Side-chain preferences of a nanobody designed against RatA

The target is the ribosome association toxin RatA from Pseudomonadota, and the sequence considered here may represent a single domain of the protein.

Target sequence: MLLHKNLTIKASPQQVFDYWADFRHFQKFIPIIERIDILDDRRSRWIIHAPLSHRVTFESLITTFEPGKNLVWESRHADGFARGDLRLTESGENTHVELDFEYTLHRGWMRNIAQLVSHFGFPSLAFDHGLARIKEEIEKGNL

The binder is a nanobody (VHH) of 113 residues, with this starting sequence: EVQLVESGGGVVQPGGSLRLSCVASRIISSNYNVAWYRQTPGNQRDWLATIFSYSNASYADSVKGRFTVSRDNAKNTVYLQMNSLRPEDTALYYCRDRASDYWGQGTLVTVSS

Here is the predicted structure of the unmutated complex.
Amino acid sequence: MLLHKNLTIKASPQQVFDYWADFRHFQKFIPIIERIDILDDRRSRWIIHAPLSHRVTFESLITTFEPGKNLVWESRHADGFARGDLRLTESGENTHVELDFEYTLHRGWMRNIAQLVSHFGFPSLAFDHGLARIKEEIEKGNL
Amino acid sequence: EVQLVESGGGVVQPGGSLRLSCVASRIISSNYNVAWYRQTPGNQRDWLATIFSYSNASYADSVKGRFTVSRDNAKNTVYLQMNSLRPEDTALYYCRDRASDYWGQGTLVTVSS
Repeated sequence: MLLHKNLTIKASPQQVFDYWADFRHFQKFIPIIERIDILDDRRSRWIIHAPLSHRVTFESLITTFEPGKNLVWESRHADGFARGDLRLTESGENTHVELDFEYTLHRGWMRNIAQLVSHFGFPSLAFDHGLARIKEEIEKGNL
Repeated sequence: EVQLVESGGGVVQPGGSLRLSCVASRIISSNYNVAWYRQTPGNQRDWLATIFSYSNASYADSVKGRFTVSRDNAKNTVYLQMNSLRPEDTALYYCRDRASDYWGQGTLVTVSS
């Protein structure tokens, strides 16, 4: 599945980038994420909820790190793949954000996906809510 | 290409303080991110802290409240202030530009009586 989102944030591209580049902020605002552990400056370990109260743990690698411009991260799991691509451009005093998030979930999870959606909502809607919260936090720091 | 050089390591008693320096090899913009790490023999490097472009910082739980990162852009220097040092803080300390794959030689900190 591919999610394409865009929004405007009332902060500089570098402020948006710096907030996003610390992935632990996501665990506060994206309910399916239980915890993110930072392993080094490019690797992190993500623990997310799976159907039937299971947990999935995977490592994510930052593959592009261009401050104020572009952040790309990706992960692989035996039954899955996820990739995020954050692109930032200056828009006056603000930042135009384009985000692509691609993921696949294979086997096992599909039988119980309704339970996951019932508890955490549809991925697109949950992601929109998380983005709105992240935007608010970044703009609050810009005061 | 930017290379960062660590310095300021030494021997300190438990409960003591030490400030490490991370100096850029040439003048660079204030927009770079610097991460601090430490390593003990036989182990991988452990992330400690990151300072971002606007002097915002993030810390590992193991050092939060004891370690502080700061930046002096006029000197192209990032500092790691280490307070309330413990024997388990003994390690080789590194700083790294997050946009680079370069690792310096590190600076040794020994916390011992």

Numbering is sequential along each chain, without an antibody scheme. The site on RatA comprises Q14, F17, D18, A21, R24 and H25 in helices, I38, I62 and F65 in strands, and D22, L39, D40, D41, R42 and P67 in loops. It thus combines hydrophobic surface with charged, mostly acidic, side chains. All structures and binding outcomes here are predictions from computed models, not measurements.

In the starting design, target D41 forms a salt bridge with binder R96, hydrogen-bonds to binder Y37 and rests against binder A35, while its backbone accepts a hydrogen bond from binder R98. Binder D101 pairs with target R42. Binder N33 lies against target F65, binder W47 against target I38 and D40, and binder F52 against target A21 and D22. Each mutation is made in the binder, on the best design so far, and is judged against that design.

Mutant 1. Incorporating Y to E at position 59, in CDR2, is predicted to reduce affinity sharply. The tyrosine has no persistent contact with RatA, yet the mutant cannot be placed on the target with confidence. The contacts do not explain this, although extra negative charge may be unwelcome near an acidic site. Tyrosine is retained.

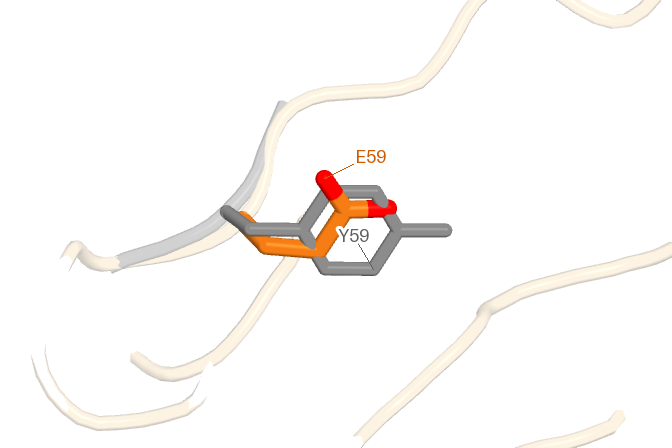
Y to E at position 59, overlaid on the earlier design's pose, with the old side chain gray and the new one orange; target residues, blue in close-ups, are too distant to be drawn. Only one of the repeated predictions is pictured each time, with dashes for its possible hydrogen bonds; the text follows the consensus of the predictions, so the two can differ.

Mutant 2. Against the best design so far, S to Q at position 100, in CDR3, is predicted to give a much poorer binder. Serine only grazes target R42, and with glutamine no reliable binding arrangement emerges. So slight a contact explains little, though the longer side chain may crowd the loop. Serine stays.

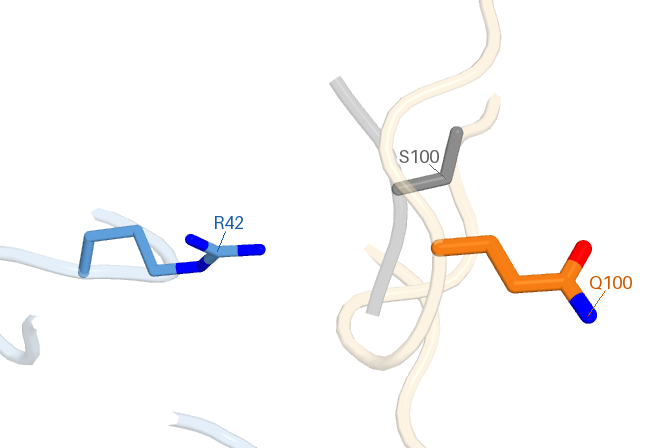
S to Q at position 100, with target R42.

Mutant 3. The mutant with N to Y at position 33, in CDR1, is built from the starting design and is predicted to be by far the stronger binder. Asparagine meets only target F65, whereas tyrosine lies against target F17, D18, F65 and P67 and hydrogen-bonds to Q14 and D18. Its ring plausibly covers the hydrophobic patch while carrying the hydroxyl to the polar residues of the helix. A hydrogen bond between the backbone of binder R98 and target R42 is lost, but the mutant becomes the best design so far.

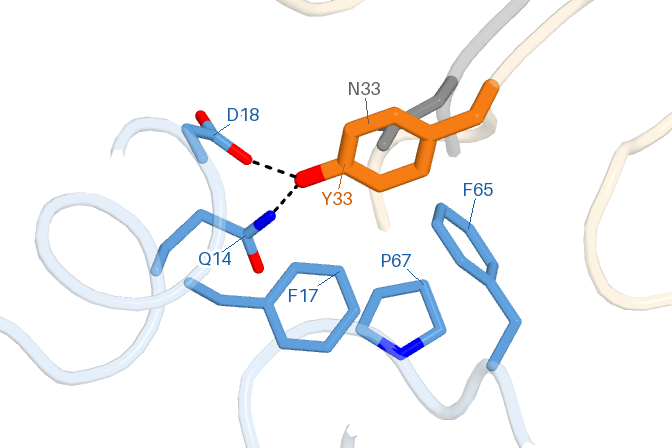
N to Y at position 33, with target Q14, F17, D18, F65 and P67.

Mutant 4. When Y to L at position 33 is introduced, the modelled complex is far weaker. The tyrosine's packing and hydrogen bonds give way to an uncertain placement. Leucine is hydrophobic but shorter, and it has no hydroxyl to offer target Q14 or D18, which suggests that hydrophobicity alone is insufficient. Tyrosine is kept.

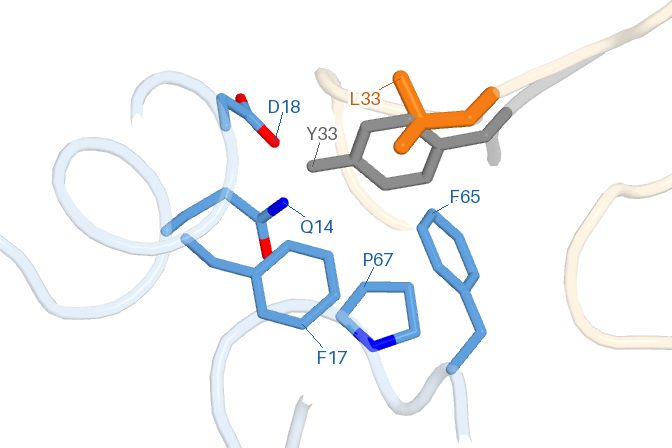
Y to L at position 33, with target Q14, F17, D18, F65 and P67.

Mutant 5. With A to I at position 35, in CDR1, the nanobody is expected to bind much less readily. Alanine sits against target D41, and the isoleucine mutant finds no dependable fit. A bulky, branched side chain probably crowds the aspartate and disturbs its polar bonds to binder Y37 and R96. Alanine remains.

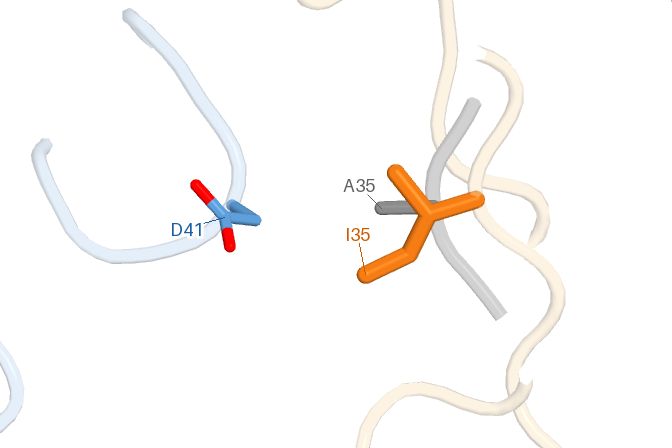
A to I at position 35, with target D41.

Mutant 6. Should Y to R at position 33 be adopted, the target is predicted to be held far more weakly. Arginine could in principle pair with target D18, but no convincing complex forms in the model. A flexible, charged chain appears to be a poor substitute for the ring that lies on target F17, F65 and P67. The mutation is discarded.

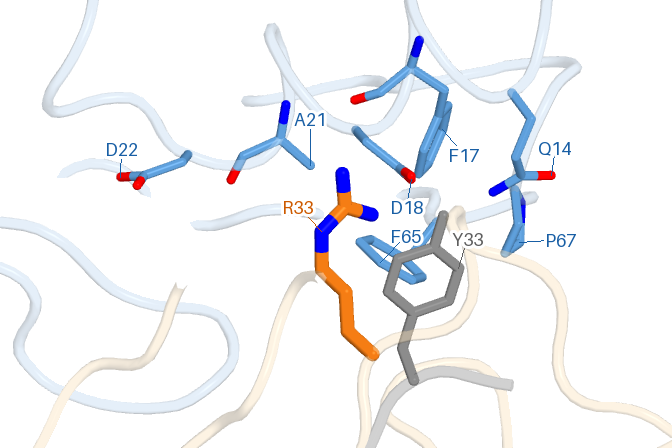
Y to R at position 33, overlaid on the earlier design's pose, with target Q14, F17, D18, A21, D22, F65 and P67.

Mutant 7. Incorporating R to K at position 96, in CDR3, is predicted to leave affinity about the same. Like arginine, lysine forms a salt bridge with target D41 and sits near the positive charge of target R42. The backbone of binder R98 also regains its hydrogen bond to R42, without evident benefit. Either cation seems adequate, and arginine is retained.

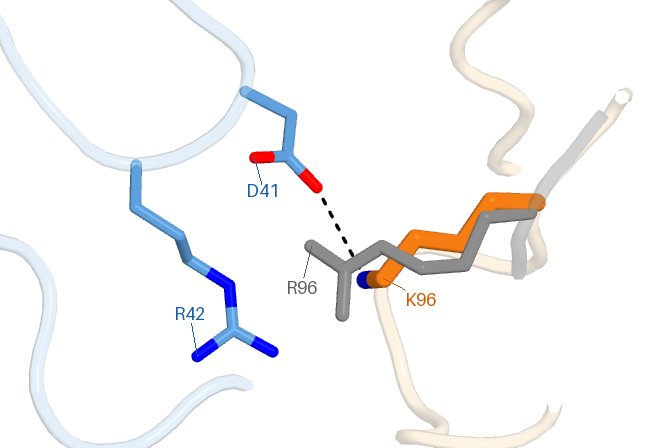
R to K at position 96, with target D41 and R42.

Mutant 8. Against the best design so far, R to K at position 98, in CDR3, is predicted to leave the nanobody a much poorer binder. Arginine hydrogen-bonds to the backbone of target D41 and lies along D41 and F65, whereas the lysine mutant has no well-defined position on RatA. Since charge is conserved, the shape and bonding geometry of the guanidinium group are the likelier cause. Arginine stays.

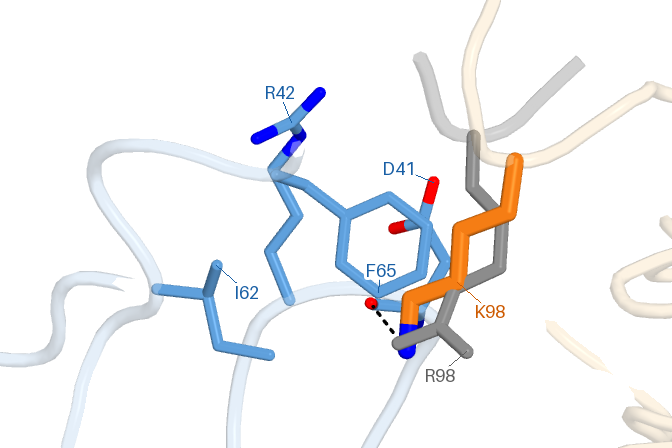
R to K at position 98, with target D41, R42, I62 and F65.

Mutant 9. The mutant with Y to W at position 33 is built from the best design so far and is computed to be much the weaker binder. Although the residue remains aromatic, the complex can no longer be modelled confidently. The larger indole may fit poorly against target F17, F65 and P67, and it lacks the hydroxyl available to Q14 and D18. Tyrosine is again kept.

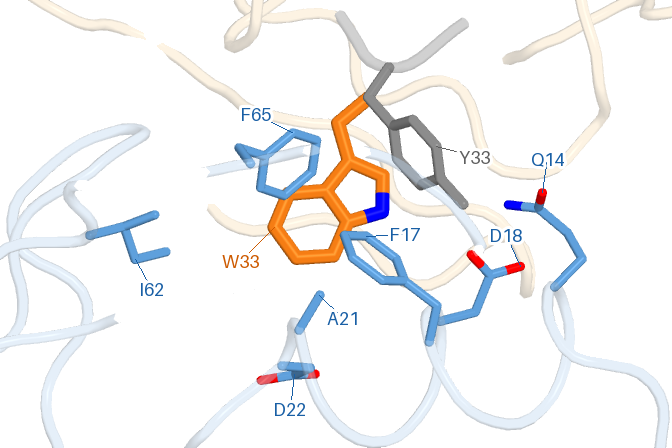
Y to W at position 33, overlaid on the earlier design's pose, with target Q14, F17, D18, A21, D22, I62 and F65.

Mutant 10. When D to S at position 101 is introduced in CDR3, the predicted complex is far weaker. Aspartate forms a salt bridge with target R42, and with neutral serine the binding mode becomes uncertain. The acid may both anchor R42 and offset its repulsion from binder R96. Aspartate is retained.

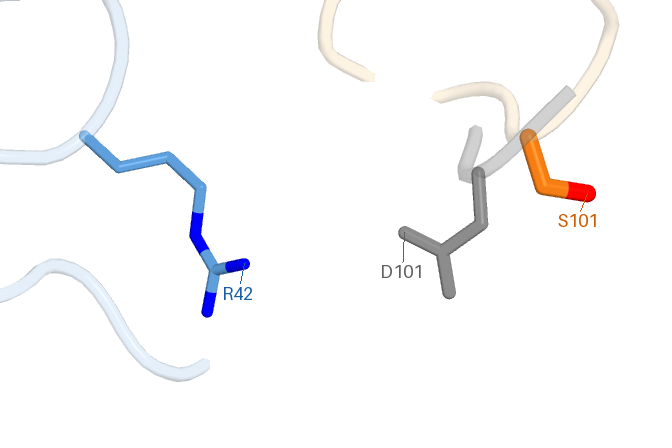
D to S at position 101, with target R42.

Mutant 11. With F to L at position 52, in CDR2, the nanobody is expected to bind more readily. In the best design so far, phenylalanine touches target A21, D22 and I38, and leucine keeps D22 and I38. Elsewhere, the backbone of binder Y54 gains a hydrogen bond to target D18, while binder Y33 stops packing against D18 and the backbone of binder A57 loses its bond to target R24. The smaller side chain may let CDR2 settle more favorably against the helix. Leucine is carried forward alongside binder Y33.

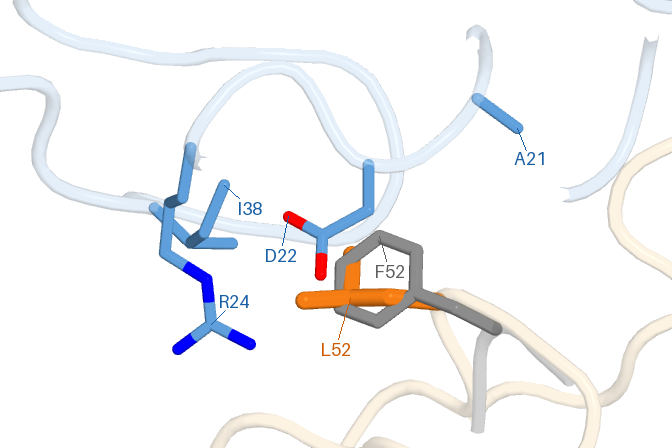
F to L at position 52, with target A21, D22, R24 and I38.

Mutant 12. Should R to V at position 98 be adopted, the target is predicted to be held more weakly. Valine still rests on target D41 and F65, and its backbone bonds to target R42, but the hydrogen bond to the D41 backbone disappears. Binder Y33 trades packing against target P67 for D18, binder T50 parts from target D41, and binder L52 from target I38. The penalty is milder than that of lysine, albeit in a different background, which suggests that packing preserves part of arginine's role. Arginine remains.

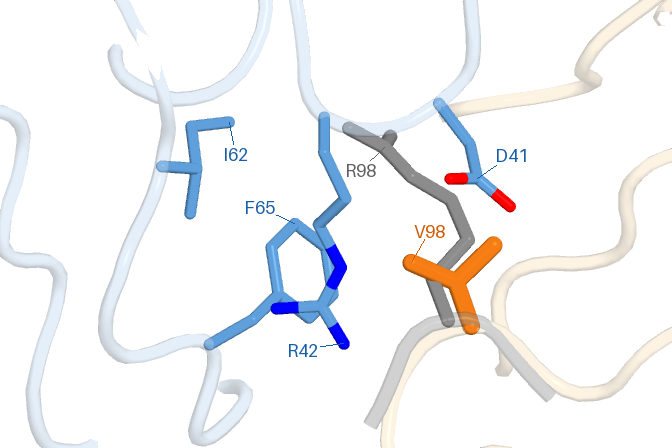
R to V at position 98, with target D41, R42, I62 and F65.

Mutant 13. Incorporating Y to G at position 54, in CDR2, is not expected to alter affinity appreciably. The hydrogen bond to target D18 comes from the binder's backbone and survives, so the ring appears dispensable. Binder S30 gains contact with target Q14, and the backbone of binder S100 bonds to target R42, with no net advantage. Tyrosine is kept.

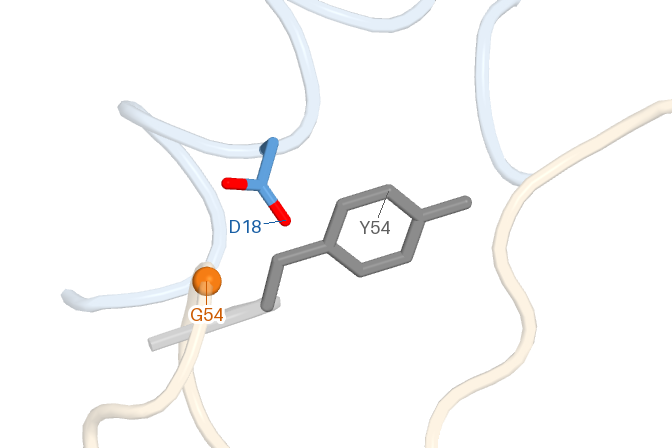
Y to G at position 54, with target D18.

Mutant 14. Against the best design so far, A to G at position 99, in CDR3, is predicted to give a far poorer binder. Alanine only brushes target F65 and P67, yet the glycine mutant cannot be positioned reliably. These light contacts hardly account for the loss; glycine may instead loosen the loop that presents binder R98 and D101. Alanine stays.

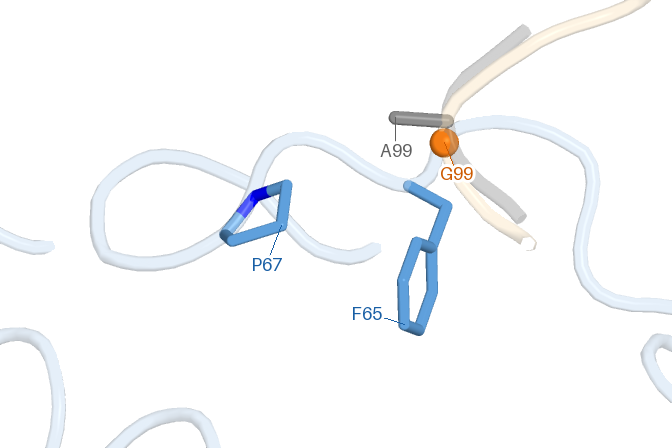
A to G at position 99, with target F65 and P67.

Mutant 15. The mutant with L to V at position 52 is built from the best design so far and is predicted to be by far the weaker binder. Leucine reaches target D22 and I38, whereas valine keeps no consistent contact. Valine is probably too short to span a gap that both leucine and phenylalanine can cross. Leucine is retained.

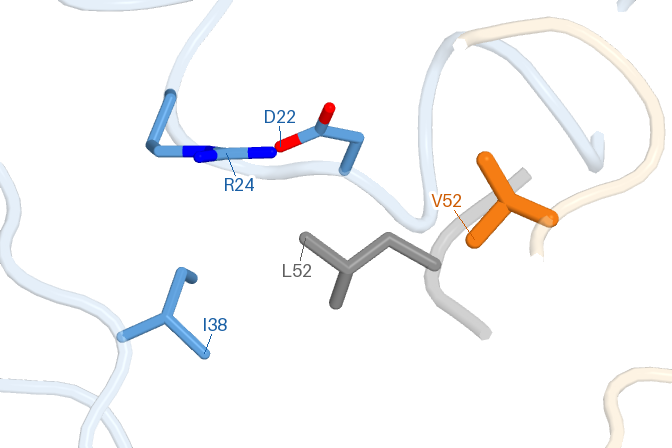
L to V at position 52, with target D22, R24 and I38.

The best design overall carries N to Y at position 33 and F to L at position 52. It is predicted to bind far better than the starting design, and its interface is modelled with confidence.

Final sequence: EVQLVESGGGVVQPGGSLRLSCVASRIISSNYYVAWYRQTPGNQRDWLATILSYSNASYADSVKGRFTVSRDNAKNTVYLQMNSLRPEDTALYYCRDRASDYWGQGTLVTVSS

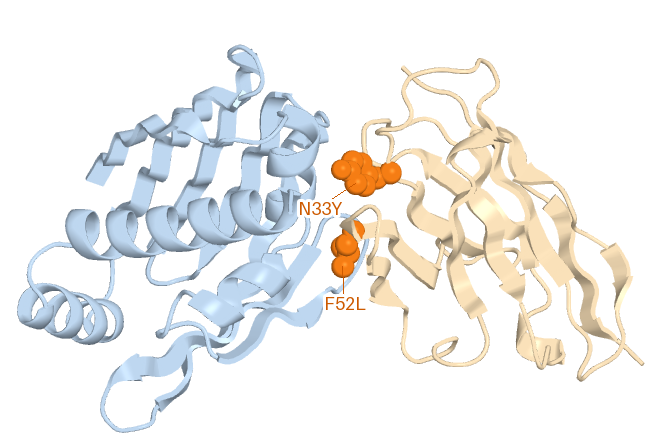
The whole final complex, with RatA pale blue, the nanobody pale orange and the mutated binder side chains, Y33 and L52, as orange spheres.

The predictions favor a binder that covers the hydrophobic patch of RatA while satisfying its charged loop. At binder position 33 they favor tyrosine, which in the final model lies on target F17, F65 and P67 and hydrogen-bonds to D18; asparagine, leucine, arginine and tryptophan all fare much worse. At position 52, facing target D22 and I38, leucine is preferred to the larger phenylalanine, and strongly to the shorter valine. Around target D41 and R42, the favored binder residues are a small alanine at 35, arginine or lysine at 96, arginine at 98 and aspartate at 101. Binder framework residues Y37 and W47 also contact this loop, though their contribution is untested, and position 54 appears to act through its backbone. The models further argue against lysine or valine at 98, added bulk at 35 and loss of the acid at 101. They also disfavor glutamate at 59, glycine at 99 and glutamine at 100, so a position with little or no target contact should not be assumed free to change.